Interviewer: The target is an OST-HTH/LOTUS domain-containing protein from Pseudomonadota, possibly just one domain of it: MRGWLSSNTTDTKPPFPANFLLAALEQSSDEAGWAQLGTFGSYLTKLQPDFDSRLYGYKKLSDLVKAKTELFLTEERLAPGSTLKVLYLRAKQ

The starting binder is a nanobody, numbered sequentially along its chain: EVKLVESGGGLVQPGGSLRLSCAASGSISSLFYIGWYRQTPGKQRDLVADISSKGITVYGDSVKGRFTISRDNTKNTVYLQMNSLKPEDTAVYYCYGVGKGLKSYWGQGTQVTVSS

Here is the predicted structure of the unmutated complex.
């Protein structure tokens, strides 16, 4: 059973853009294969300026990456000198 | 620098098959992913299928189960096998790839017409 009303009133539903996301992740990753969420987000808009996680049912990009466990591993880290956690992600092998 | 050239379009009866080819002038392995969009007049381009360098495939819902994307690194070519073609598959099909630096490449398109 599928909910296929992801793109407004269009007659066709765009597929979830797995390879677009993984390309941006590859380009934004460090030598260990991890990317900070903010850097990843910047590369997404570089590839597609109108990208928006809300098109796929997620309020925030962090929600999208946490939900797509078949594509991403996520890890929260403390920022240097801060009590704020920063989300990191990498491609799931 | 990568140039993409499509071939294999044409006229086919409903229920028929076609295989599209996208030949790359540079190494296809240098692209993060490559695939196909299609466009009918007056509409935006829709993703048909793409395939990553690691073999991850994505298909549009209207073609899933009928179309198969594949790659042949030795021929530097990506194929779209289109089976059980329908009149609504009529469109210009564009090869599209994304490579390092998130640079995008588009082919010039090949017409597919499904009609009696």
């Amino acid at each position: 059973m599928r909910g296929w009303l992801s793109s407004n009133t269009t007659d066709t539903k765009p597929p979830f853009p797995a390879n677009f996301l993984l390309a941006a992740l590859e380009q934004s990753s460090d030598e260990a294969g991890w990317a900070q969420l903010g850097t990843f987000g910047s590369y997404l808009t570089k590839l597609q300026p109108d990208f928006d996680s809300r098109l796929y049912g997620y309020k925030k990009l962090s929600d999208l990456v946490k939900a797509k466990t078949e594509l991403f591993l996520t890890e929260e880290r403390l920022a240097p000198g801060s009590t704020l956690k920063v989300l990191y992600l990498r491609a799931k092998q | 620098e990568v140039k993409l050239v499509e071939s294999g379009g044409g006229l086919v009866q409903p229920g028929g098959s076609l295989r599209l080819s996208c030949a790359a002038s540079g190494s296809i392995s240098s692209l993060f992913y490559i695939g196909w969009y299609r466009q009918t007049p007056g509409k935006q381009r829709d993703l048909v299928a793409d395939i990553s360098s690691k073999g991850i495939t994505v298909y549009g819902d209207s073609v899933k189960g009928r179309f198969t994307i594949s790659r042949d690194n030795t021929k530097n070519t990506v194929y779209l096998q289109m089976n059980s073609l329908k009149p609504e598959d009529t469109a210009v099909y564009y090869c599209y790839g994304v490579g390092k630096g998130l640079k995008s490449y588009w082919g010039q398109g090949t017409q597919v017409t499904v009609s009696s």

How does it sit?

Designer: Mostly against a helical stretch of the target. In CDR1, F32 lies against target A23 and E26, and Y33 against N19, F20 and A23. In CDR2, D50 and the I56 backbone hydrogen-bond to target N19, while V58 joins the binder's framework L47 on target P15. In CDR3, G101 and L102 meet target Q27, with L102 also reaching A23, Y43 and the target's own L47. These structures and all the binding outcomes are predicted, not measured.

Interviewer: Binder G101 bonds to target Q27 through its backbone. Does G101P give better affinity?

Designer: No, predicted affinity is about equal, so we keep glycine. Proline loses the hydrogen bond and only grazes Q27, suggesting that bond contributes little.

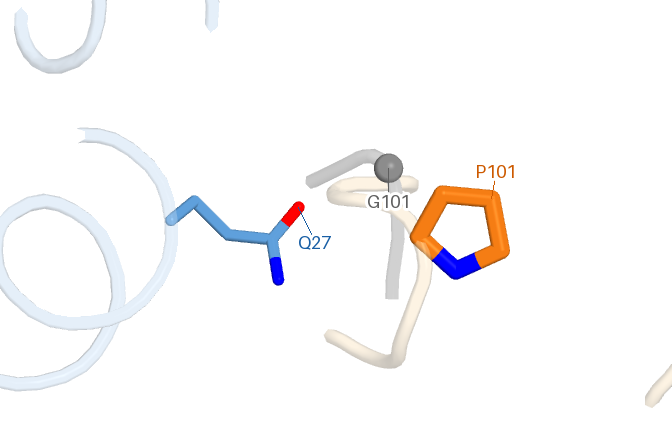
G101P beside target Q27, with the old side chain gray, the new one orange and target residues blue. Dashes in these pictures mark polar contacts in a single prediction; some don't hold up in repeat predictions, and the text doesn't count them.

Interviewer: What does F32N do to the binding, replacing the ring against target A23 and E26?

Designer: Modelled binding holds steady, and F32 stays. Asparagine still touches A23 and hydrogen-bonds to E26, perhaps making up for the lost ring.

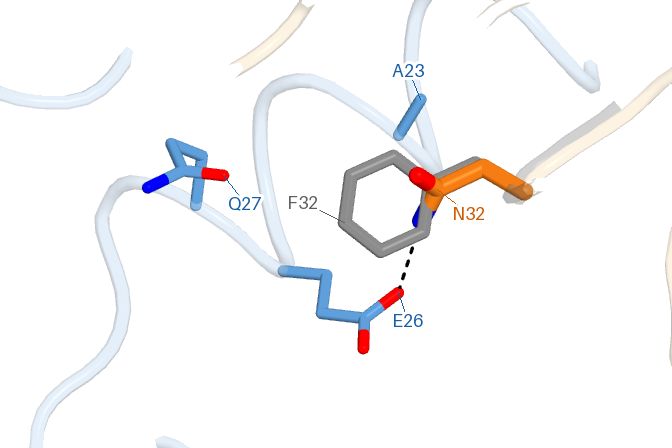
F32N with target A23, E26 and Q27.

Interviewer: D50 hydrogen-bonds to target N19. How would D50H affect complex formation?

Designer: It is predicted to be strongly disfavoured, with no reliable placement of the binder. Histidine is bulkier and usually uncharged, so it probably cannot reproduce aspartate's fit to the N19 amide.

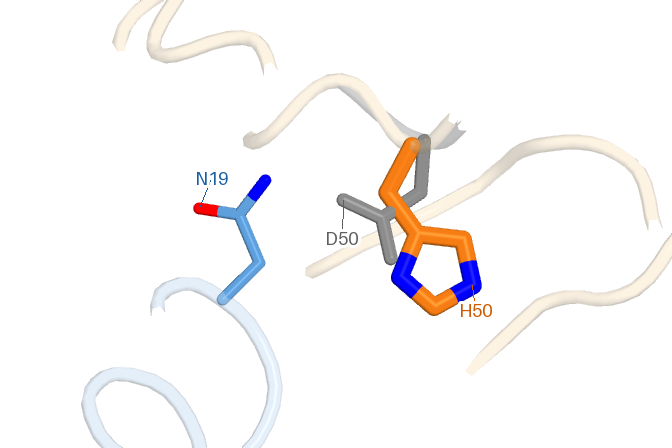
D50H laid onto the earlier design's pose, beside target N19.

Interviewer: Suppose we introduce F32I+Y33M, replacing both rings over target A23. What happens?

Designer: Predicted binding drops sharply. I32 retains A23 and E26, while M33 retains N19 and F20 but loses A23. That lost contact may matter, though this candidate cannot separate the mutations.

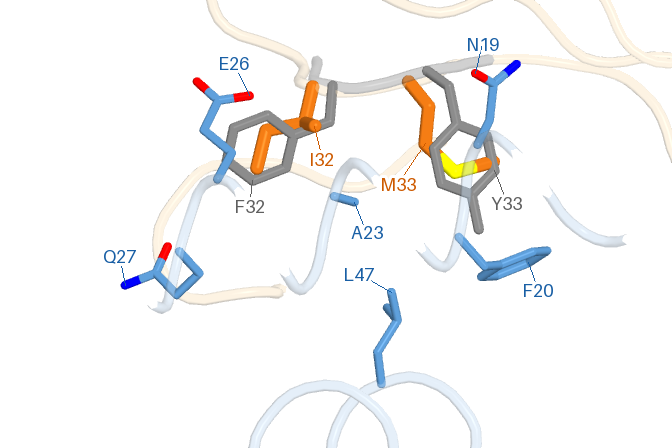
F32I+Y33M with target N19, F20, A23 and E26.

Interviewer: Binder Y96 skims target L47, and K100 skims Q27. Is Y96H+K100R affinity-enhancing, affinity-reducing or neutral?

Designer: Neutral in the predictions, so it is set aside. H96 makes no lasting contact and R100 stays marginal, although binder L102 picks up target A24. Both mutated positions seem peripheral.

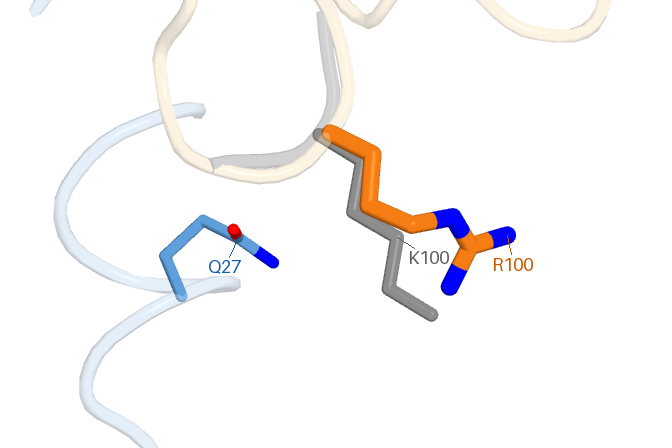
K100R beside target Q27.

Interviewer: Y33 covers target N19, F20 and A23, and L102 covers A23, Q27, Y43 and L47. Does Y33W+L102F improve affinity?

Designer: No, predicted affinity is far poorer, and the binder finds no convincing position. Enlarging both side chains may crowd the helix, but either could be responsible.

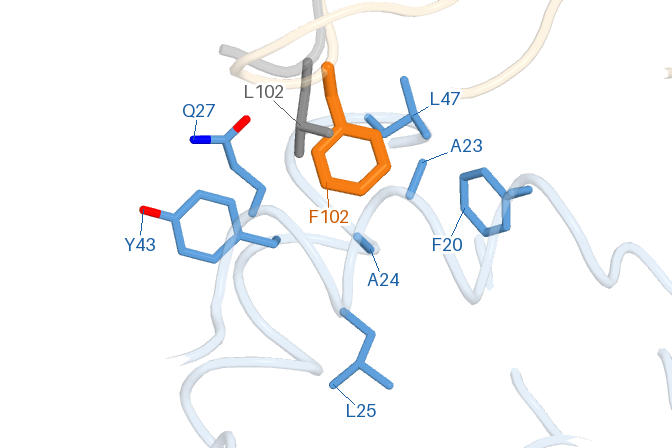
L102F laid onto the earlier design's pose, among target A23, Q27, Y43 and L47.

Interviewer: Back to F32, against target A23 and E26. What does F32E do?

Designer: It weakens modelled binding. Glutamate keeps A23 but brings a negative charge close to E26, and the binder shifts. Since uncharged asparagine is tolerated here, repulsion is the likely cause.

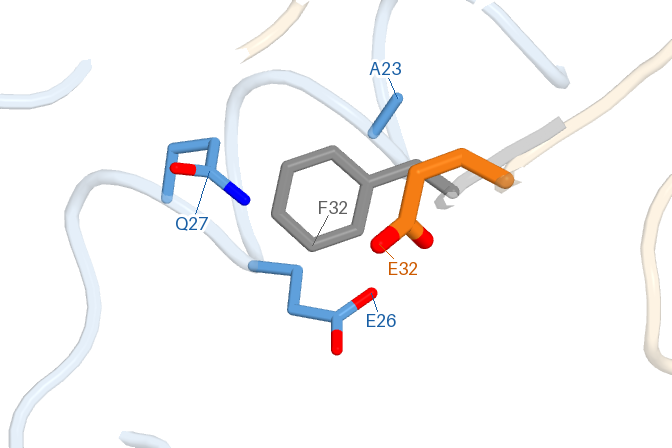
F32E with target A23, E26 and Q27.

Interviewer: V58 rests on target P15. What is the forecast for complex formation with V58L?

Designer: Strongly disfavoured, and no dependable pose is predicted. Leucine is longer and branches farther out, which may not suit the space beside that target loop.

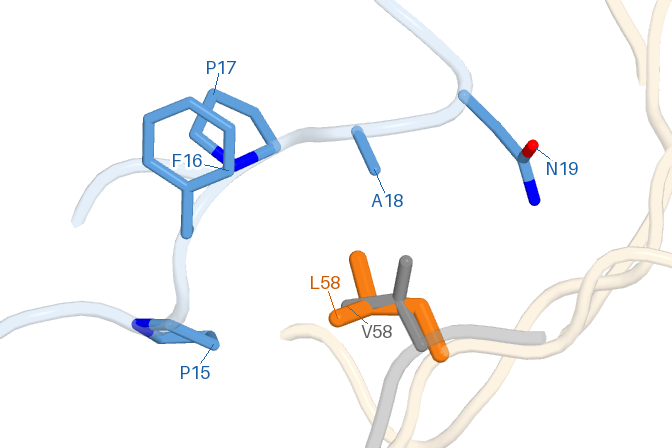
V58L with target P15, F16, A18 and N19.

Interviewer: And if we put V58I at that same P15 contact?

Designer: Predicted binding falls steeply again. Isoleucine touches target A18 instead of P15. It keeps valine's branching, so even one extra carbon appears to be too much.

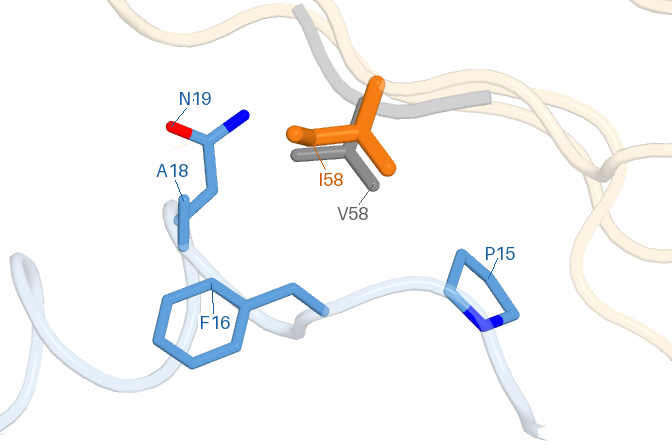
V58I with target P15, F16, A18 and N19.

Interviewer: How would you classify Y33I, replacing the ring on target N19, F20 and A23?

Designer: Affinity-reducing, by prediction. Isoleucine touches the same residues, but the pose moves and binder Y96 comes against target F20. Tyrosine's broad, flat ring probably seats the helix better.

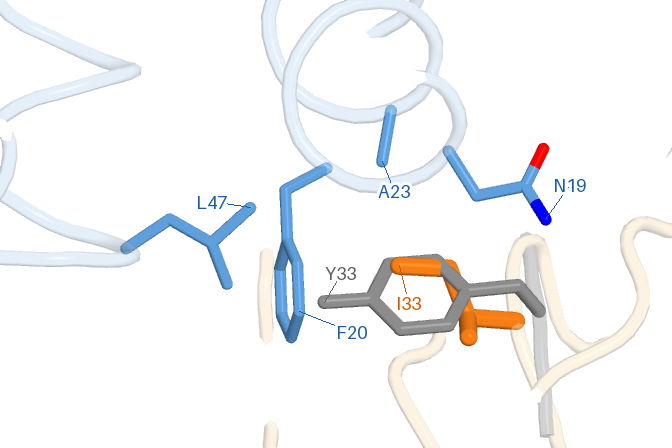
Y33I with target N19, F20 and A23.

Interviewer: Y33 and L102 share target A23, with F20 on one side and Y43 on the other. Does Y33L+L102K bind better?

Designer: No, it is predicted to bind far worse, with no trustworthy arrangement. Losing the ring could hurt, as could a charge on a largely nonpolar patch. Their shares are unresolved.

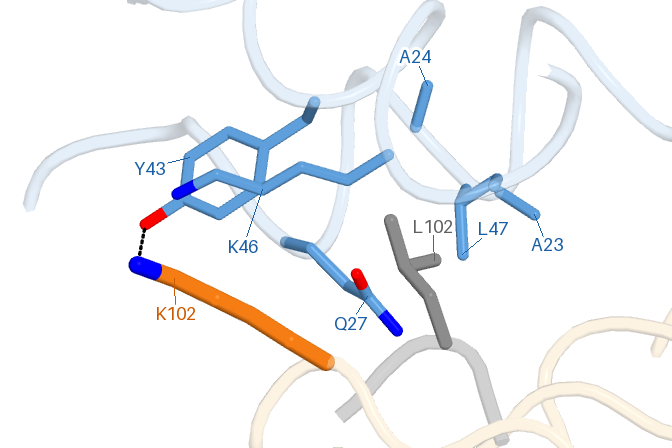
L102K with target A23, Q27, Y43 and L47.

Interviewer: F32 contacts target A23 and E26, while S52 hardly reaches N19. What does F32Y+S52D do?

Designer: It weakens predicted binding. Y32 keeps its contacts and adds a hydrogen bond to target Q27. D52 settles against N19, while binder I56 stops packing there. The contacts don't clearly explain the decline.

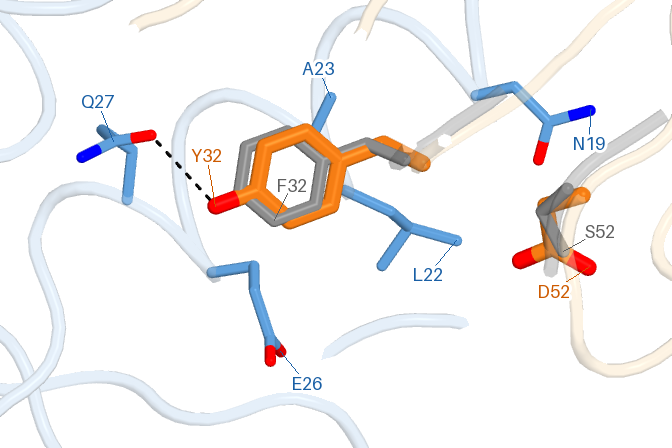
F32Y+S52D with target N19, A23, E26 and Q27.

Interviewer: L102 sits among target A23, Q27, Y43 and L47. How does complex formation fare with L102M?

Designer: It is predicted to be favoured, and this becomes the working design. Methionine keeps those contacts and adds target F20 and A24. Its flexible, unbranched side chain probably fills the nonpolar patch more completely.

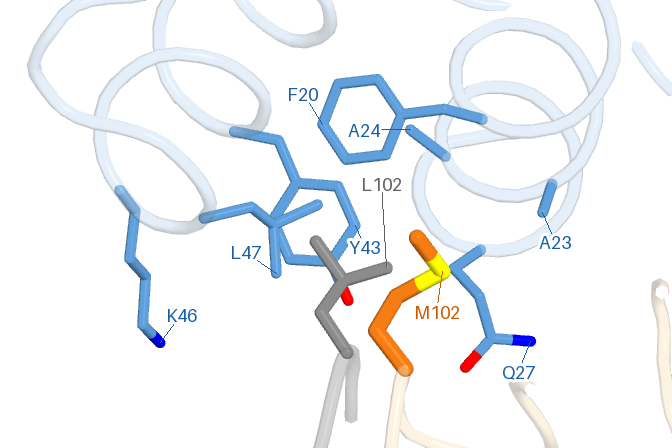
L102M with target F20, A23, A24, Q27, Y43 and L47.

Interviewer: Say we add K100T, where lysine just brushes target Q27. What happens?

Designer: Computed binding stays put, and we keep lysine. Threonine is equally marginal at Q27, so neither length nor charge seems important here.

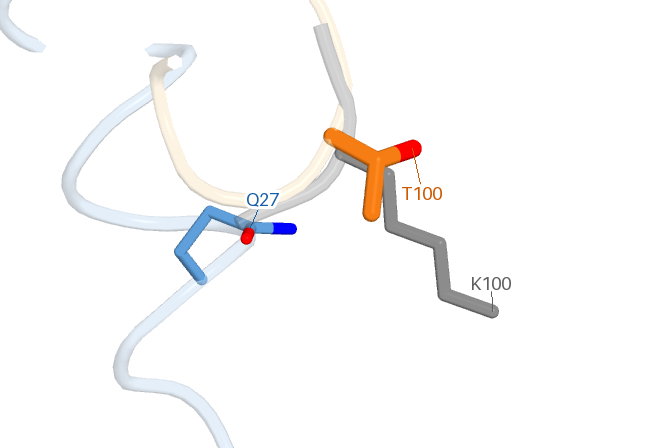
K100T beside target Q27.

Interviewer: V58 now contacts target P15 and A18, and Y59 grazes P15. How do you class V58A+Y59F?

Designer: As affinity-reducing in the model. A58 loses both contacts and only skims target N19, while F59 remains marginal. The binder shifts: its Y37 bonds to target Q48, and D50 and S52 press against N19, but F32 loses A23, I56 its N19 packing and M102 its F20 contact. Alanine may be too small, though it isn't tested alone.

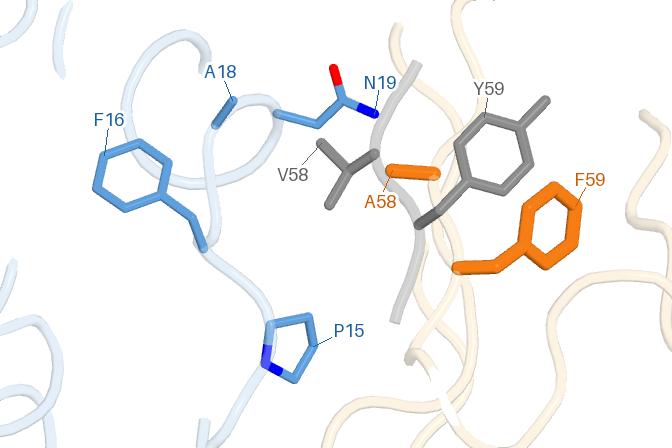
V58A+Y59F with target P15, A18 and N19.

Interviewer: I56 lies against target N19 and bonds to it, and V58 covers P15 and A18. Does I56P+V58T beat the working design?

Designer: No, predicted affinity is poorer. P56 keeps only the backbone bond, and T58 trades its packing for a hydrogen bond to N19. The pose shifts, with the same gains at binder Y37, D50 and S52, but F32 loses target E26, and M102 loses F20 and A23. The new bonds apparently don't repay the lost packing.

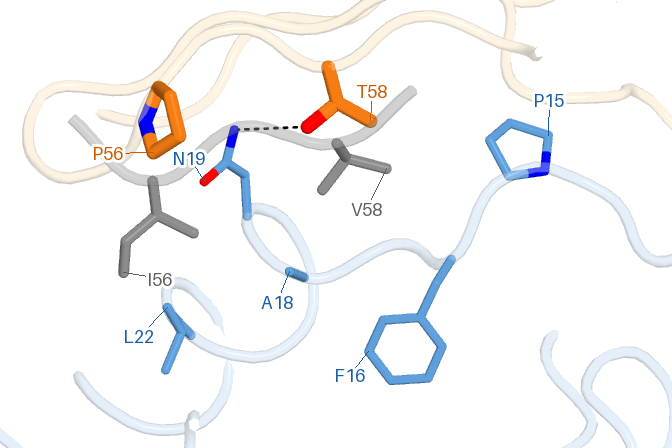
I56P+V58T with target P15, A18 and N19.

Interviewer: S52 makes scant contact with target N19, and K54 with Q93. What does S52N+K54R do?

Designer: It strengthens predicted binding, and both join the working design. N52 lies against N19 and hydrogen-bonds to it, while R54 bonds to the Q93 backbone. Binder I56 gives up its N19 packing. Either new bond, or both, could explain the gain.

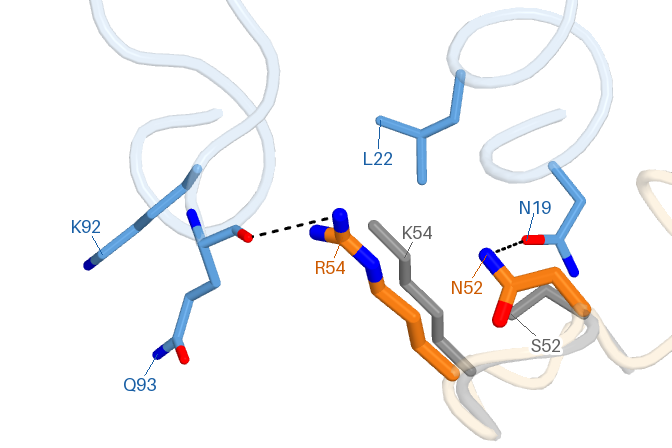
S52N+K54R with target N19, K92 and Q93.

Interviewer: F32 now touches target A23, E26 and Q27, and S53 has no consistent partner. What would F32M+S53R mean for complex formation?

Designer: It is predicted to be favoured, so both are carried forward. M32 preserves those contacts, and R53 forms a salt bridge with E26. That attraction is a plausible reason, and fits the F32E result, but neither mutation is isolated.

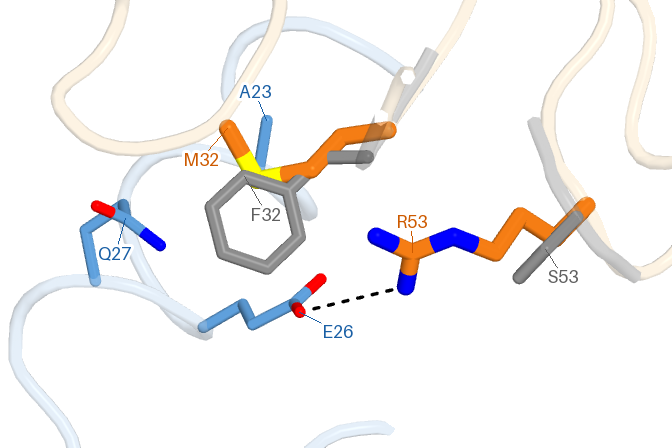
F32M+S53R with target A23, E26 and Q27.

Interviewer: What if we introduce G101L, at the backbone bond to target Q27?

Designer: Modelled binding is about unchanged, so glycine stays. The bond survives, and leucine's side chain appears to add nothing useful.

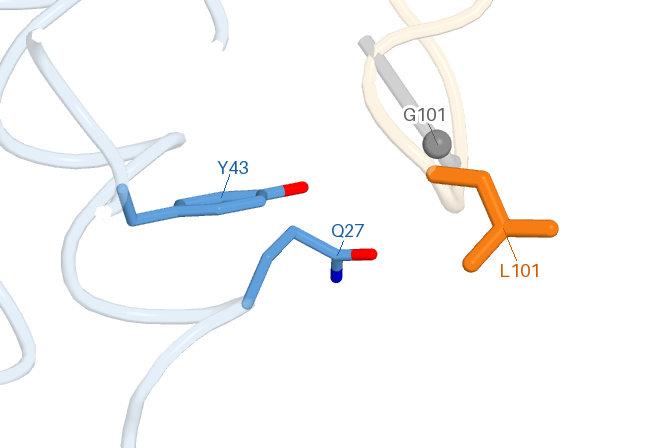
G101L with target Q27 and Y43.

Interviewer: Which design comes out best overall?

Designer: The one carrying F32M+S52N+S53R+K54R+L102M. It is predicted to bind far better than the start, with a confidently modelled interface. Its sequence is: EVKLVESGGGLVQPGGSLRLSCAASGSISSLMYIGWYRQTPGKQRDLVADINRRGITVYGDSVKGRFTISRDNTKNTVYLQMNSLKPEDTAVYYCYGVGKGMKSYWGQGTQVTVSS

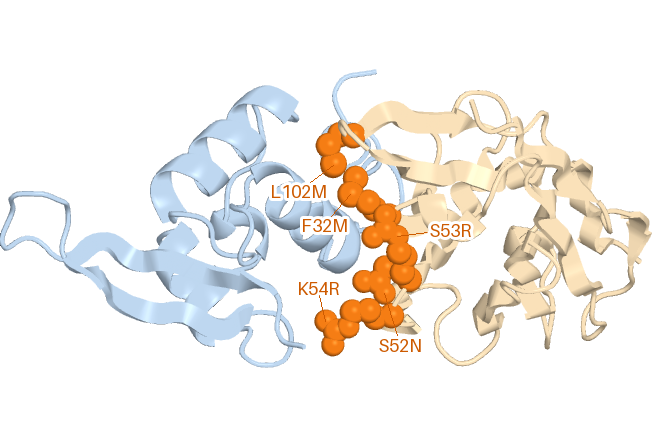
The whole final complex, with the target pale blue, the binder pale orange and side chains that differ from the start as orange spheres.

Interviewer: So what does this target want from a binder?

Designer: The predictions favor nonpolar coverage of the helix around target F20, A23 and A24, from tyrosine at binder position 33 and flexible methionine at 102, which also reaches target Y43 and L47. They favor hydrogen bonds to target N19 from D50, N52 and the I56 backbone, and valine at 58 against P15 and A18, with framework L47 also on P15.

At the rim, the favored design has R53 pairing with target E26 and R54 bonding to the backbone of K92 and Q93, though each arrives with another mutation. Binder position 32 accepts some uncharged alternatives, while 100 and 101 seem forgiving.

The predictions argue against negative charge beside target E26, histidine at binder 50, larger side chains at 58 and giving up tyrosine at 33. Phenylalanine and lysine at 102 are suspect too, but appear only alongside changes to Y33.